Scientist: What is the target, and where does the binder sit on it?

Colleague: It is a WapI family immunity protein from Bacillota. An antibody Fv is modelled against a mostly helical site, where acidic side chains lie alongside basic and hydrophobic ones. All structures and binding outcomes here are computer predictions, not measurements.

Scientist: The target sequence is: MNETIILDTEDKKLSIEYLYNEEEYHTMTFKVESKGFKGKSNFCISKDDLLEILEKIESIITELRGSIEIRDRDSDANICVTLGSLGQLVVHGQIGGSYEDHFLKFKFDSDQTILNKFRDFFKRELF

The starting Fv is: VH: QVQLQESGPGLVKPSETLSLTCTVSGFSLRSLYIHWVRQAPGKGLEWLGVIDEDGNTEYNTPFTSRLTISVDTSKNQFSLKLSSVTAADTAVYYCARGMIYYALHWGQGTLVTVSS VL: EIVLTQSPDFQSVTPKEKVTITCRASQSIKTYLHWYQQKPDQSPKLLIKHANQLMSGIPSRFSGSGSGTDFTLTINSLEAEDAATYYCQQSRELPPTFGQGTKLEIK

Predicted starting complex, target first:
């Protein structure tokens, strides 16, 4: 299992498990836990979207502000990470598609250190 | 502000190894990609390779057997070694900082002449 | 490997005129194309990233357009200081490759 822990605190967890790459599409599982609610779903992300995500992460780390959106190609599942001008980092999004019987909308605060973990994960899959 | 400075010998004999250093200064301790690009006199730009702060590299295919790019993080210093040089390796060599596959800021470049 | 072909190779231009330089990719590179300016005896300078995103500090007379295989760099109202060689570069696939360059001179 190739699971990367992005955040693991008492009441907030986020991790990514890489599954496979097929014809320039990468499939990975995002797992989120927030205030007792848990969810996981697969994200299918194109090579182009991974390149864009990585560049945006690098830009946010350098400029100390900005946001990225990680979107599933096959549903409206997504994860947004925003670093604000006061240094606060917000993670919010949806695990699972809204057309499913069950899905999880979540939002929690974090700090900029998780950006390095996202960068290292995506860099490993592209580099 | 990040600055890049290439250094190394200006003259290298055929069959020897070309060795260059790029020193990076400023607050660029995070997310650092260093590219090496060369330009033969009167010619266009040729991408040689890229390295990140952890030492992960990608090389242009024609150079994979002769090119080594490395990093010394304690000195914020990146090195290029090109072995078995010929006159065709005469060029201005640039280091540049940027994103994973394109450059944002370029050093001034250093001319390396391969001659007996 | 993706080949980028620029046109023209050389152009002699009058100040205040509009200049158009093209870059054609051998296969689709979507919007992963960047433009550099290199003045005589200087290092390259990034003008435009991702086909149409003007870099900070670059005069607004510069613009870029295109996607897929056909890209254009435009200089509206050329200034004497714009005499330089211009390169396109793709970042869609390894290895990153450059066009052969377009040299602009002032008449």
């Amino acid at each position: 299992m190739n699971e990367t822990i992005i955040l693991d605190t008492e009441d907030k967890k986020l991790s990514i498990e890489y599954l496979y790459n097929e014809e320039e599409y990468h499939t990975m599982t995002f797992k989120v836990e927030s205030k007792g609610f848990k969810g996981k779903s697969n994200f299918c992300i194109s090579k182009d979207d991974l390149l864009e995500i990585l560049e945006k992460i690098e830009s946010i780390i350098t400029e100390l502000r900005g946001s990225i959106e990680i979107r599933d190609r096959d549903s409206d599942a997504n994860i947004c990470v925003t670093l604000g001008s006061l240094g606060q980092l917000v993670v919010h999004g949806q695990i699972g598609g809204s057309y499913e019987d069950h899905f999880l909308k979540f939002k929690f605060d974090s700090d900029q250190t998780i950006l390095n973990k996202f960068r290292d994960f995506f860099k490993r899959e592209l580099f | 502000q990040v600055q890049l400075q290439e250094s190394g010998p200006g003259l290298v004999k055929p069959s020897e190894t070309l060795s260059l250093t790029c020193t990076v200064s400023g607050f660029s301790l995070r997310s650092l990609y260093i590219h090496w690009v060369r330009q033969a006199p009167g010619k266009g730009l040729e991408w040689l390779g890229v390295i990140d702060e952890d030492g992960n590299t990608e090389y242009n295919t024609p150079f994979t057997s002769r090119l080594t790019i490395s990093v010394d993080t304690s000195k914020n210093q990146f090195s290029l070694k090109l072995s078995s040089v010929t006159a065709a390796d005469t060029a201005v060599y640039y280091c540049a900082r940027g994103m994973i596959y394109y450059a944002l800021h370029w050093g001034q470049g250093t001319l390396v002449t391969v001659s007996s | 490997e993706i080949v980028l072909t620029q046109s023209p190779d050389f152009q002699s231009v009058t100040p205040k005129e509009k200049v158009t330089i093209t870059c054609r990719a051998s296969q689709s590179i979507k919007t992963y194309l960047h433009w550099y300016q290199q003045k005589p005896d200087q290092s390259p300078k990034l003008l435009i990233k991702h086909a149409n995103q003007l870099m900070s500090g670059i005069p607004s007379r510069f613009s870029g357009s295109g996607s897929g295989t056909d890209f254009t760099l435009t200089i509206n109202s050329l200034e004497a200081e714009d005499a330089a060689t211009y390169y396109c570069q793709q970042s869609r696939e390894l290895p990153p490759t450059f066009g052969q360059g377009t040299k602009l001179e002032i008449k």

I mark the binder's heavy and light chains H: and L:, leaving target residues unprefixed. Numbering runs sequentially along each chain. Each step is compared with the reference, the best design so far. What does H:Y102H do?

Colleague: This CDR-H3 tyrosine lies against E55 and hydrogen-bonds to it. With histidine, predicted affinity falls. The variant cannot be placed reliably, but the shorter ring may reach E55 less well.

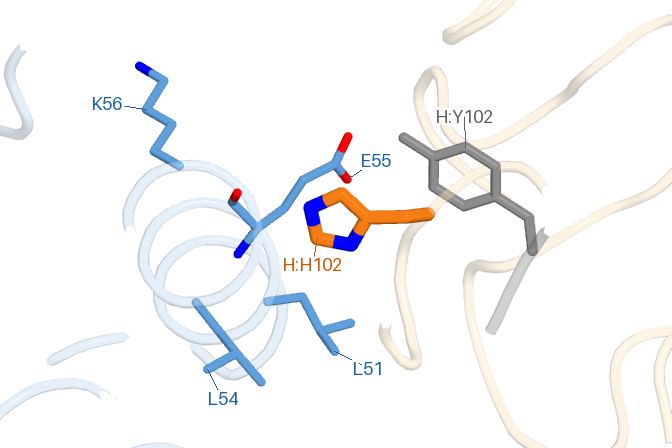
H:Y102H is overlaid on the earlier pose near L51, L54, E55 and K56, with the old side chain gray, the new one orange and target residues blue. Throughout, dashed lines are the polar contacts of just the one model drawn; a bond that most other predictions lack is treated as absent in the text.

Scientist: What about L:R92D?

Colleague: The CDR-L3 arginine forms salt bridges with E24 and D48, though it also sits near the positive K47. The variant is predicted to bind worse. Its pose is uncertain, but the two target acids would probably repel aspartate.

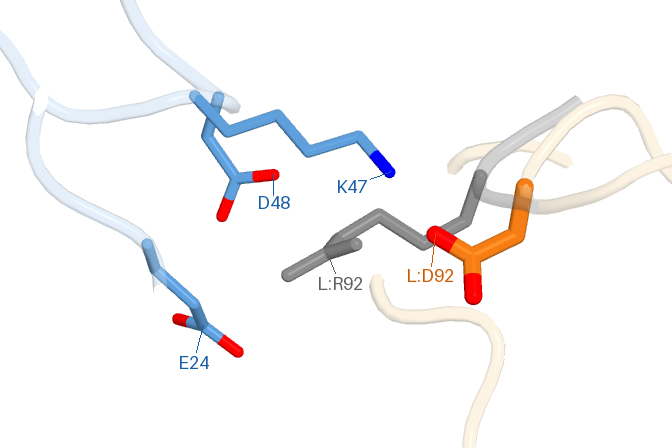
L:R92D is shown with target E24, K47 and D48.

Scientist: And L:R92K?

Colleague: Lysine replaces that same bridging arginine, and predicted binding is essentially unchanged, so arginine stays. The geometry is again unresolved, but together these steps suggest that positive charge matters more here than exact shape.

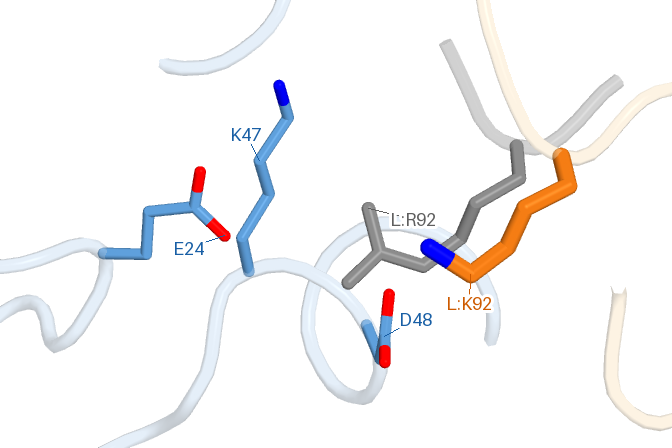
L:R92K is shown with target E24, K47 and D48.

Scientist: What happens with L:Y32F?

Colleague: This CDR-L1 tyrosine rests against D48 and L51 and hydrogen-bonds to the D48 backbone. Predicted affinity rises sharply, making this the reference. Phenylalanine loses that bond but touches D48, L51 and now E52. Elsewhere, H:S31 gains a hydrogen bond to R119, and H:D54 a salt bridge with K123. Burying a hydroxyl costs it its contact with water, so a plain ring may settle more easily here.

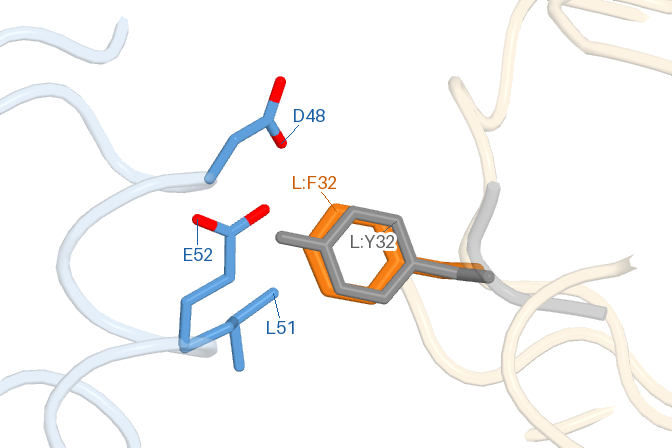
L:Y32F appears beside target D48, L51 and E52.

Scientist: How do H:D54N and H:Y101P fare together?

Colleague: H:D54, in CDR-H2, pairs with K123 but lies near the acidic D120. H:Y101, in CDR-H3, contacts L51 and hydrogen-bonds to the L126 backbone. The modelled interface deteriorates greatly, leaving no dependable pose. Proline may distort the loop, and asparagine cannot form a salt bridge, but their effects cannot be separated.

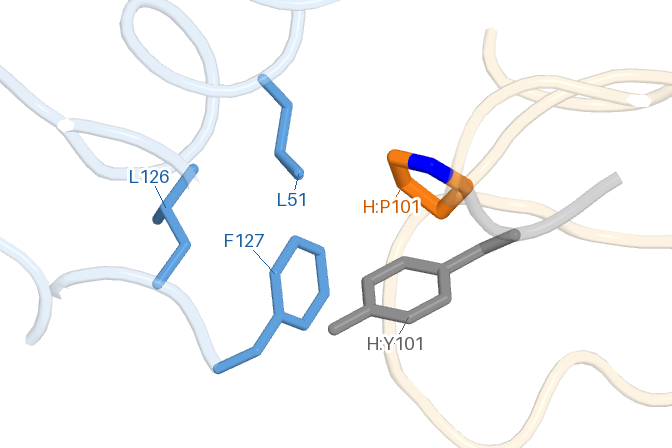
H:Y101P appears beside target L51, L126 and F127.

Scientist: What does H:S31N change?

Colleague: The CDR-H1 serine hydrogen-bonds to target E58 and R119. The variant ranks about the same and is not kept. Asparagine touches both but bonds only to R119, so added packing may offset the lost bond.

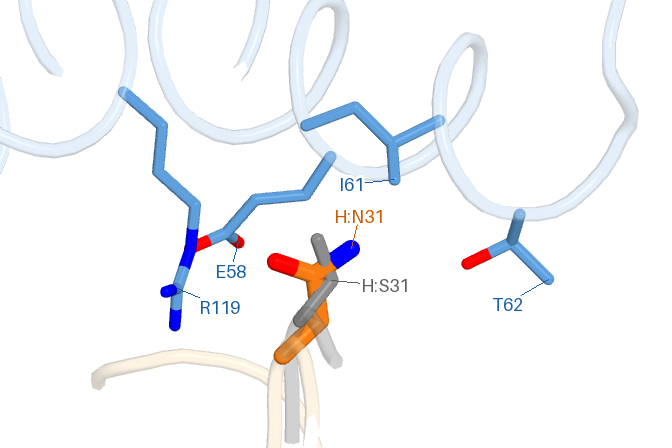
H:S31N is drawn among target E58, I61, T62 and R119.

Scientist: And L:S91N?

Colleague: This CDR-L3 serine only grazes L51. Predicted binding is greatly reduced. Asparagine makes just as little contact, so the local picture does not explain it. Farther away, the links from H:R30 to N116, H:S31 to R119 and H:D54 to K123 disappear, perhaps because the larger side chain shifts the loops.

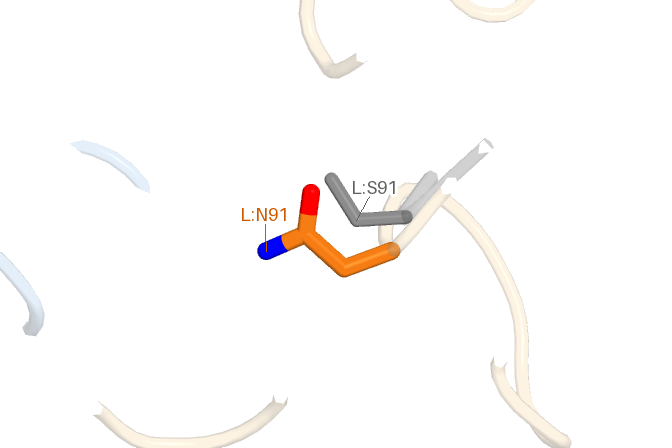
L:S91N is shown with no target residue near enough to draw.

Scientist: How about L:H50N?

Colleague: The CDR-L2 histidine leans on E55 and hydrogen-bonds to it. This variant ranks worse. Asparagine keeps the bond but loses the packing, and the salt bridge from H:D54 to K123 also goes. The ring probably supplies useful contact that a small amide cannot.

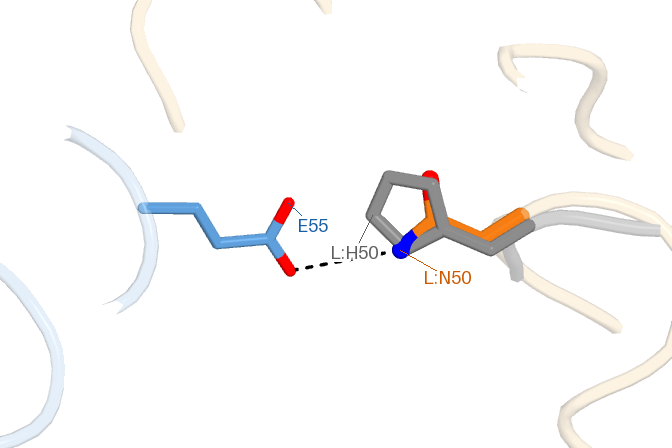
L:H50N is shown beside target E55.

Scientist: What comes of H:M99N with H:Y102K?

Colleague: Both are in CDR-H3, where methionine contacts target E55 and E58, and tyrosine touches and bonds to E55. Predicted affinity falls steeply, and the new contacts cannot be trusted. Neither mutation is isolated, but offering these acids a positive charge does not seem to make up for lost packing.

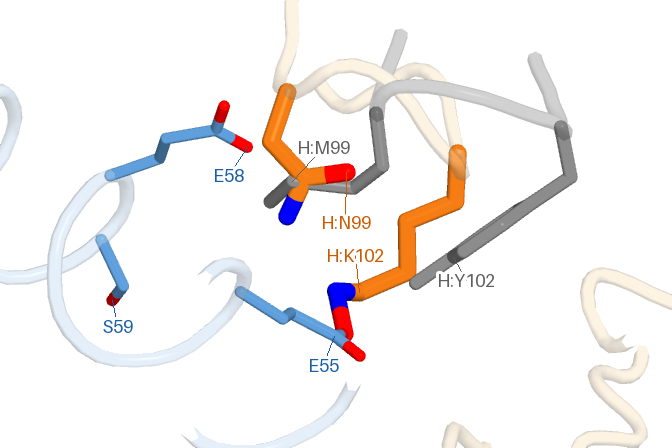
H:M99N and H:Y102K appear with target E55, E58 and S59.

Scientist: What about H:S31E?

Colleague: This replaces the serine bonded to target E58 and R119. Predicted binding is reduced. Glutamate makes neither bond and touches T62 instead, while H:R30 loses its bond to N116. Repulsion from target E58 is a plausible cause, since neutral asparagine is tolerated.

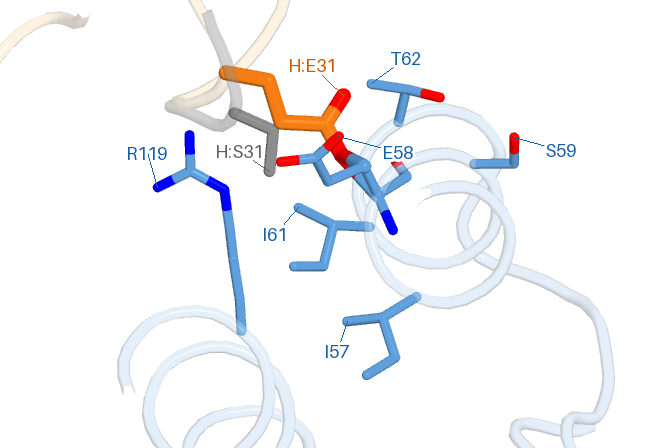
H:S31E is drawn with nearby target residues, including E58, T62 and R119.

Scientist: And H:Y33H together with H:Y101Q?

Colleague: H:Y33, in CDR-H1, contacts target E58 and K123, hydrogen-bonding to the former. H:Y101 meets L51 and the L126 backbone. Predicted binding is about unchanged, so both tyrosines stay. Histidine bonds to both E58 and K123, and glutamine to the L51 backbone. Among other shifts, H:D54 trades K123 for R119, and H:V50 leaves F127. The gains and losses may cancel.

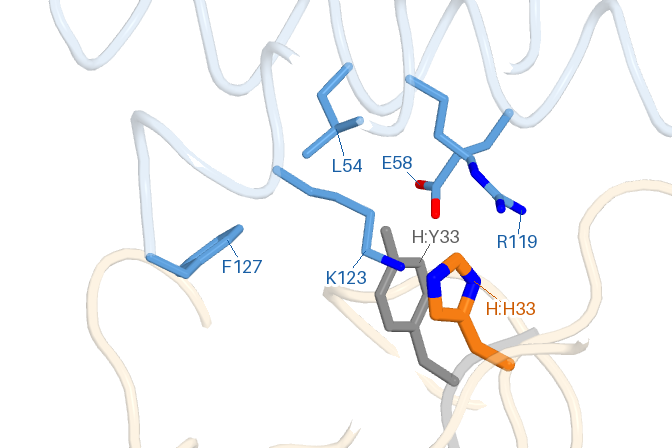
H:Y33H is drawn among target L54, E58, R119, K123 and F127.

Scientist: What do H:N56I and H:Y101W do?

Colleague: H:N56, in CDR-H2, lies against F127, while H:Y101 again starts with its L51 and L126 contacts. The pair ranks far worse, with no reliable placement. Tryptophan may be too bulky, or branched isoleucine may fit poorly beside F127.

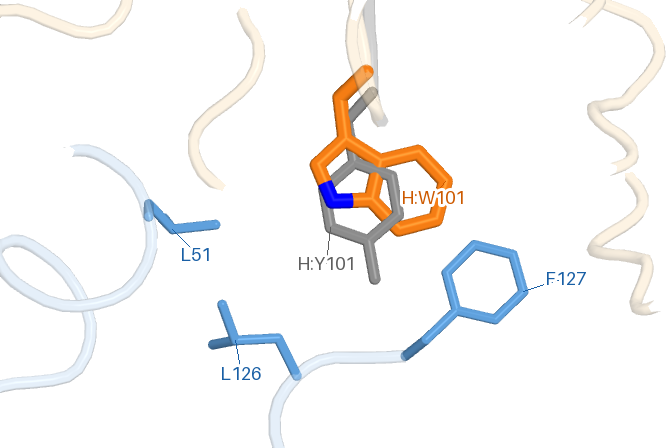
H:Y101W appears beside target L51, L126 and F127.

Scientist: What about H:E58K, on the binder's side?

Colleague: That CDR-H2 glutamate also touches F127. The modelled interface improves, and this becomes the reference. Lysine keeps the contact and hydrogen-bonds to the F127 backbone. H:D52 gains packing against K123, though H:R30, H:D54 and H:Y101 lose contacts. F127 ends the target sequence, so a positive side chain may suit its terminal carboxylate better than an acid does.

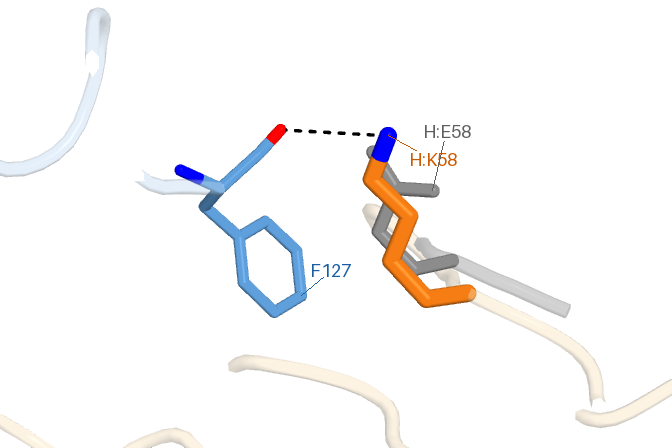
H:E58K is shown beside target F127.

Scientist: How does H:L32W with L:K30S fare?

Colleague: The CDR-H1 leucine scarcely reaches R119. The CDR-L1 lysine contacts D48 and forms salt bridges with D49 and E52. The pair is predicted to bind better and joins the reference. Tryptophan rests against T62, while serine gives up the bridges and hydrogen-bonds to D48. Either the added aromatic surface or the compact polar contact could be responsible.

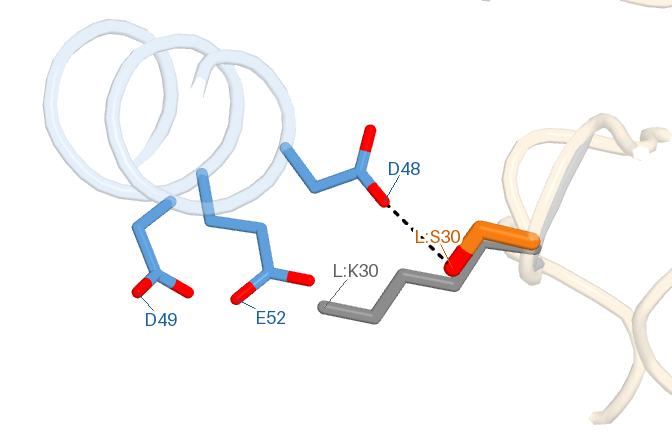
L:K30S appears with target D48, D49 and E52.

Scientist: And H:E53D?

Colleague: This CDR-H2 glutamate pairs with R119. Predicted affinity holds about level, so glutamate stays. Aspartate bridges to both R119 and K123 without evident benefit, suggesting that either acid serves.

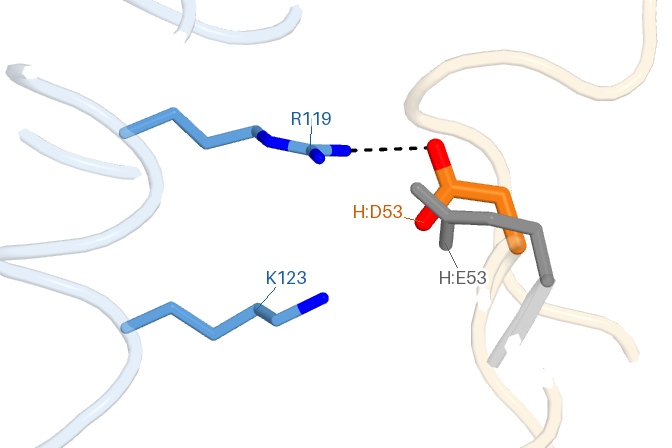
H:E53D is shown with target R119 and K123.

Scientist: What does H:W32Y do?

Colleague: It replaces the tryptophan lying against T62. The variant ranks about the same and is not carried forward. Tyrosine touches T62 too, so either ring seems able to cover that spot.

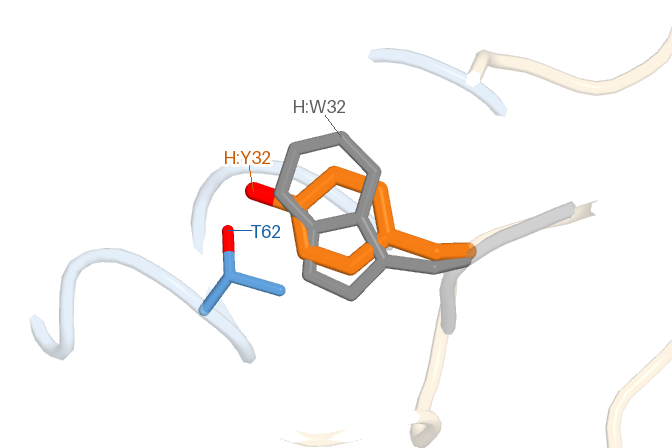
H:W32Y is drawn beside target T62.

Scientist: And H:N56S?

Colleague: The asparagine contacts F127. Predicted binding is practically unchanged, and the reference stands. Serine keeps the contact, so a small polar residue appears sufficient.

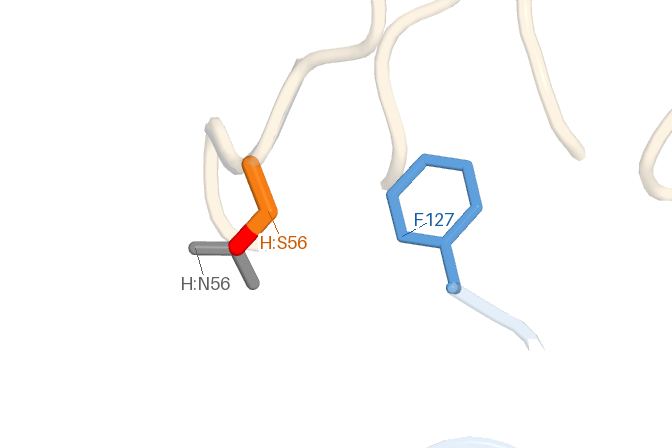
H:N56S is drawn beside target F127.

Scientist: Which design ranks best overall?

Colleague: The one carrying L:Y32F, H:E58K, H:L32W and L:K30S. It is predicted to bind far better than the start, and its interface is modelled with confidence. Its sequence is: VH: QVQLQESGPGLVKPSETLSLTCTVSGFSLRSWYIHWVRQAPGKGLEWLGVIDEDGNTKYNTPFTSRLTISVDTSKNQFSLKLSSVTAADTAVYYCARGMIYYALHWGQGTLVTVSS VL: EIVLTQSPDFQSVTPKEKVTITCRASQSISTFLHWYQQKPDQSPKLLIKHANQLMSGIPSRFSGSGSGTDFTLTINSLEAEDAATYYCQQSRELPPTFGQGTKLEIK

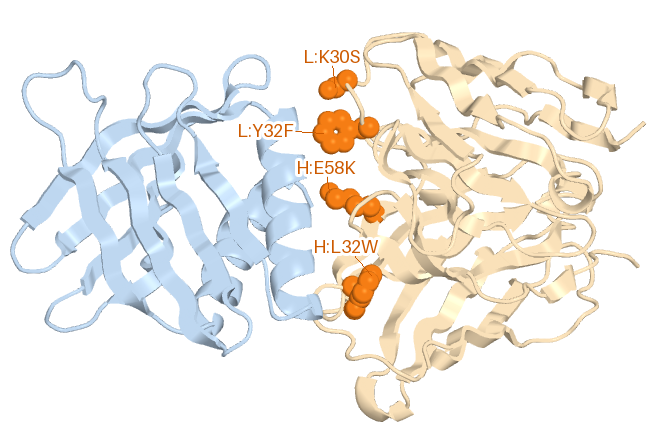
The whole final complex shows the target in pale blue and the binder in pale orange, with side chains that differ from the start as orange spheres.

Scientist: So what does this target want from a binder?

Colleague: The predictions favor rings against its acidic helix: phenylalanine at L:32 beside D48, L51 and E52, and the hydrogen-bonding L:H50 and H:Y102 at E55. They favor positive charge at L:92, near E24 and D48, and lysine at H:58, near F127. An aromatic at H:32 and serine at L:30 are supported only as a pair.

In the final model, H:D52 and H:E53 pair with K123 and R119 respectively, H:Y33 bonds to target E58, and H:M99 lies against E55. H:I100 and H:Y101 cover L126 and F127. A small, neutral polar residue suits H:31 and H:56.

The predictions argue against acids at L:92 or H:31, asparagine at L:91 or L:50, and histidine at H:102. Proline or tryptophan at H:101, and replacing H:M99 and H:Y102 together, also look risky, though that evidence comes only from paired mutations.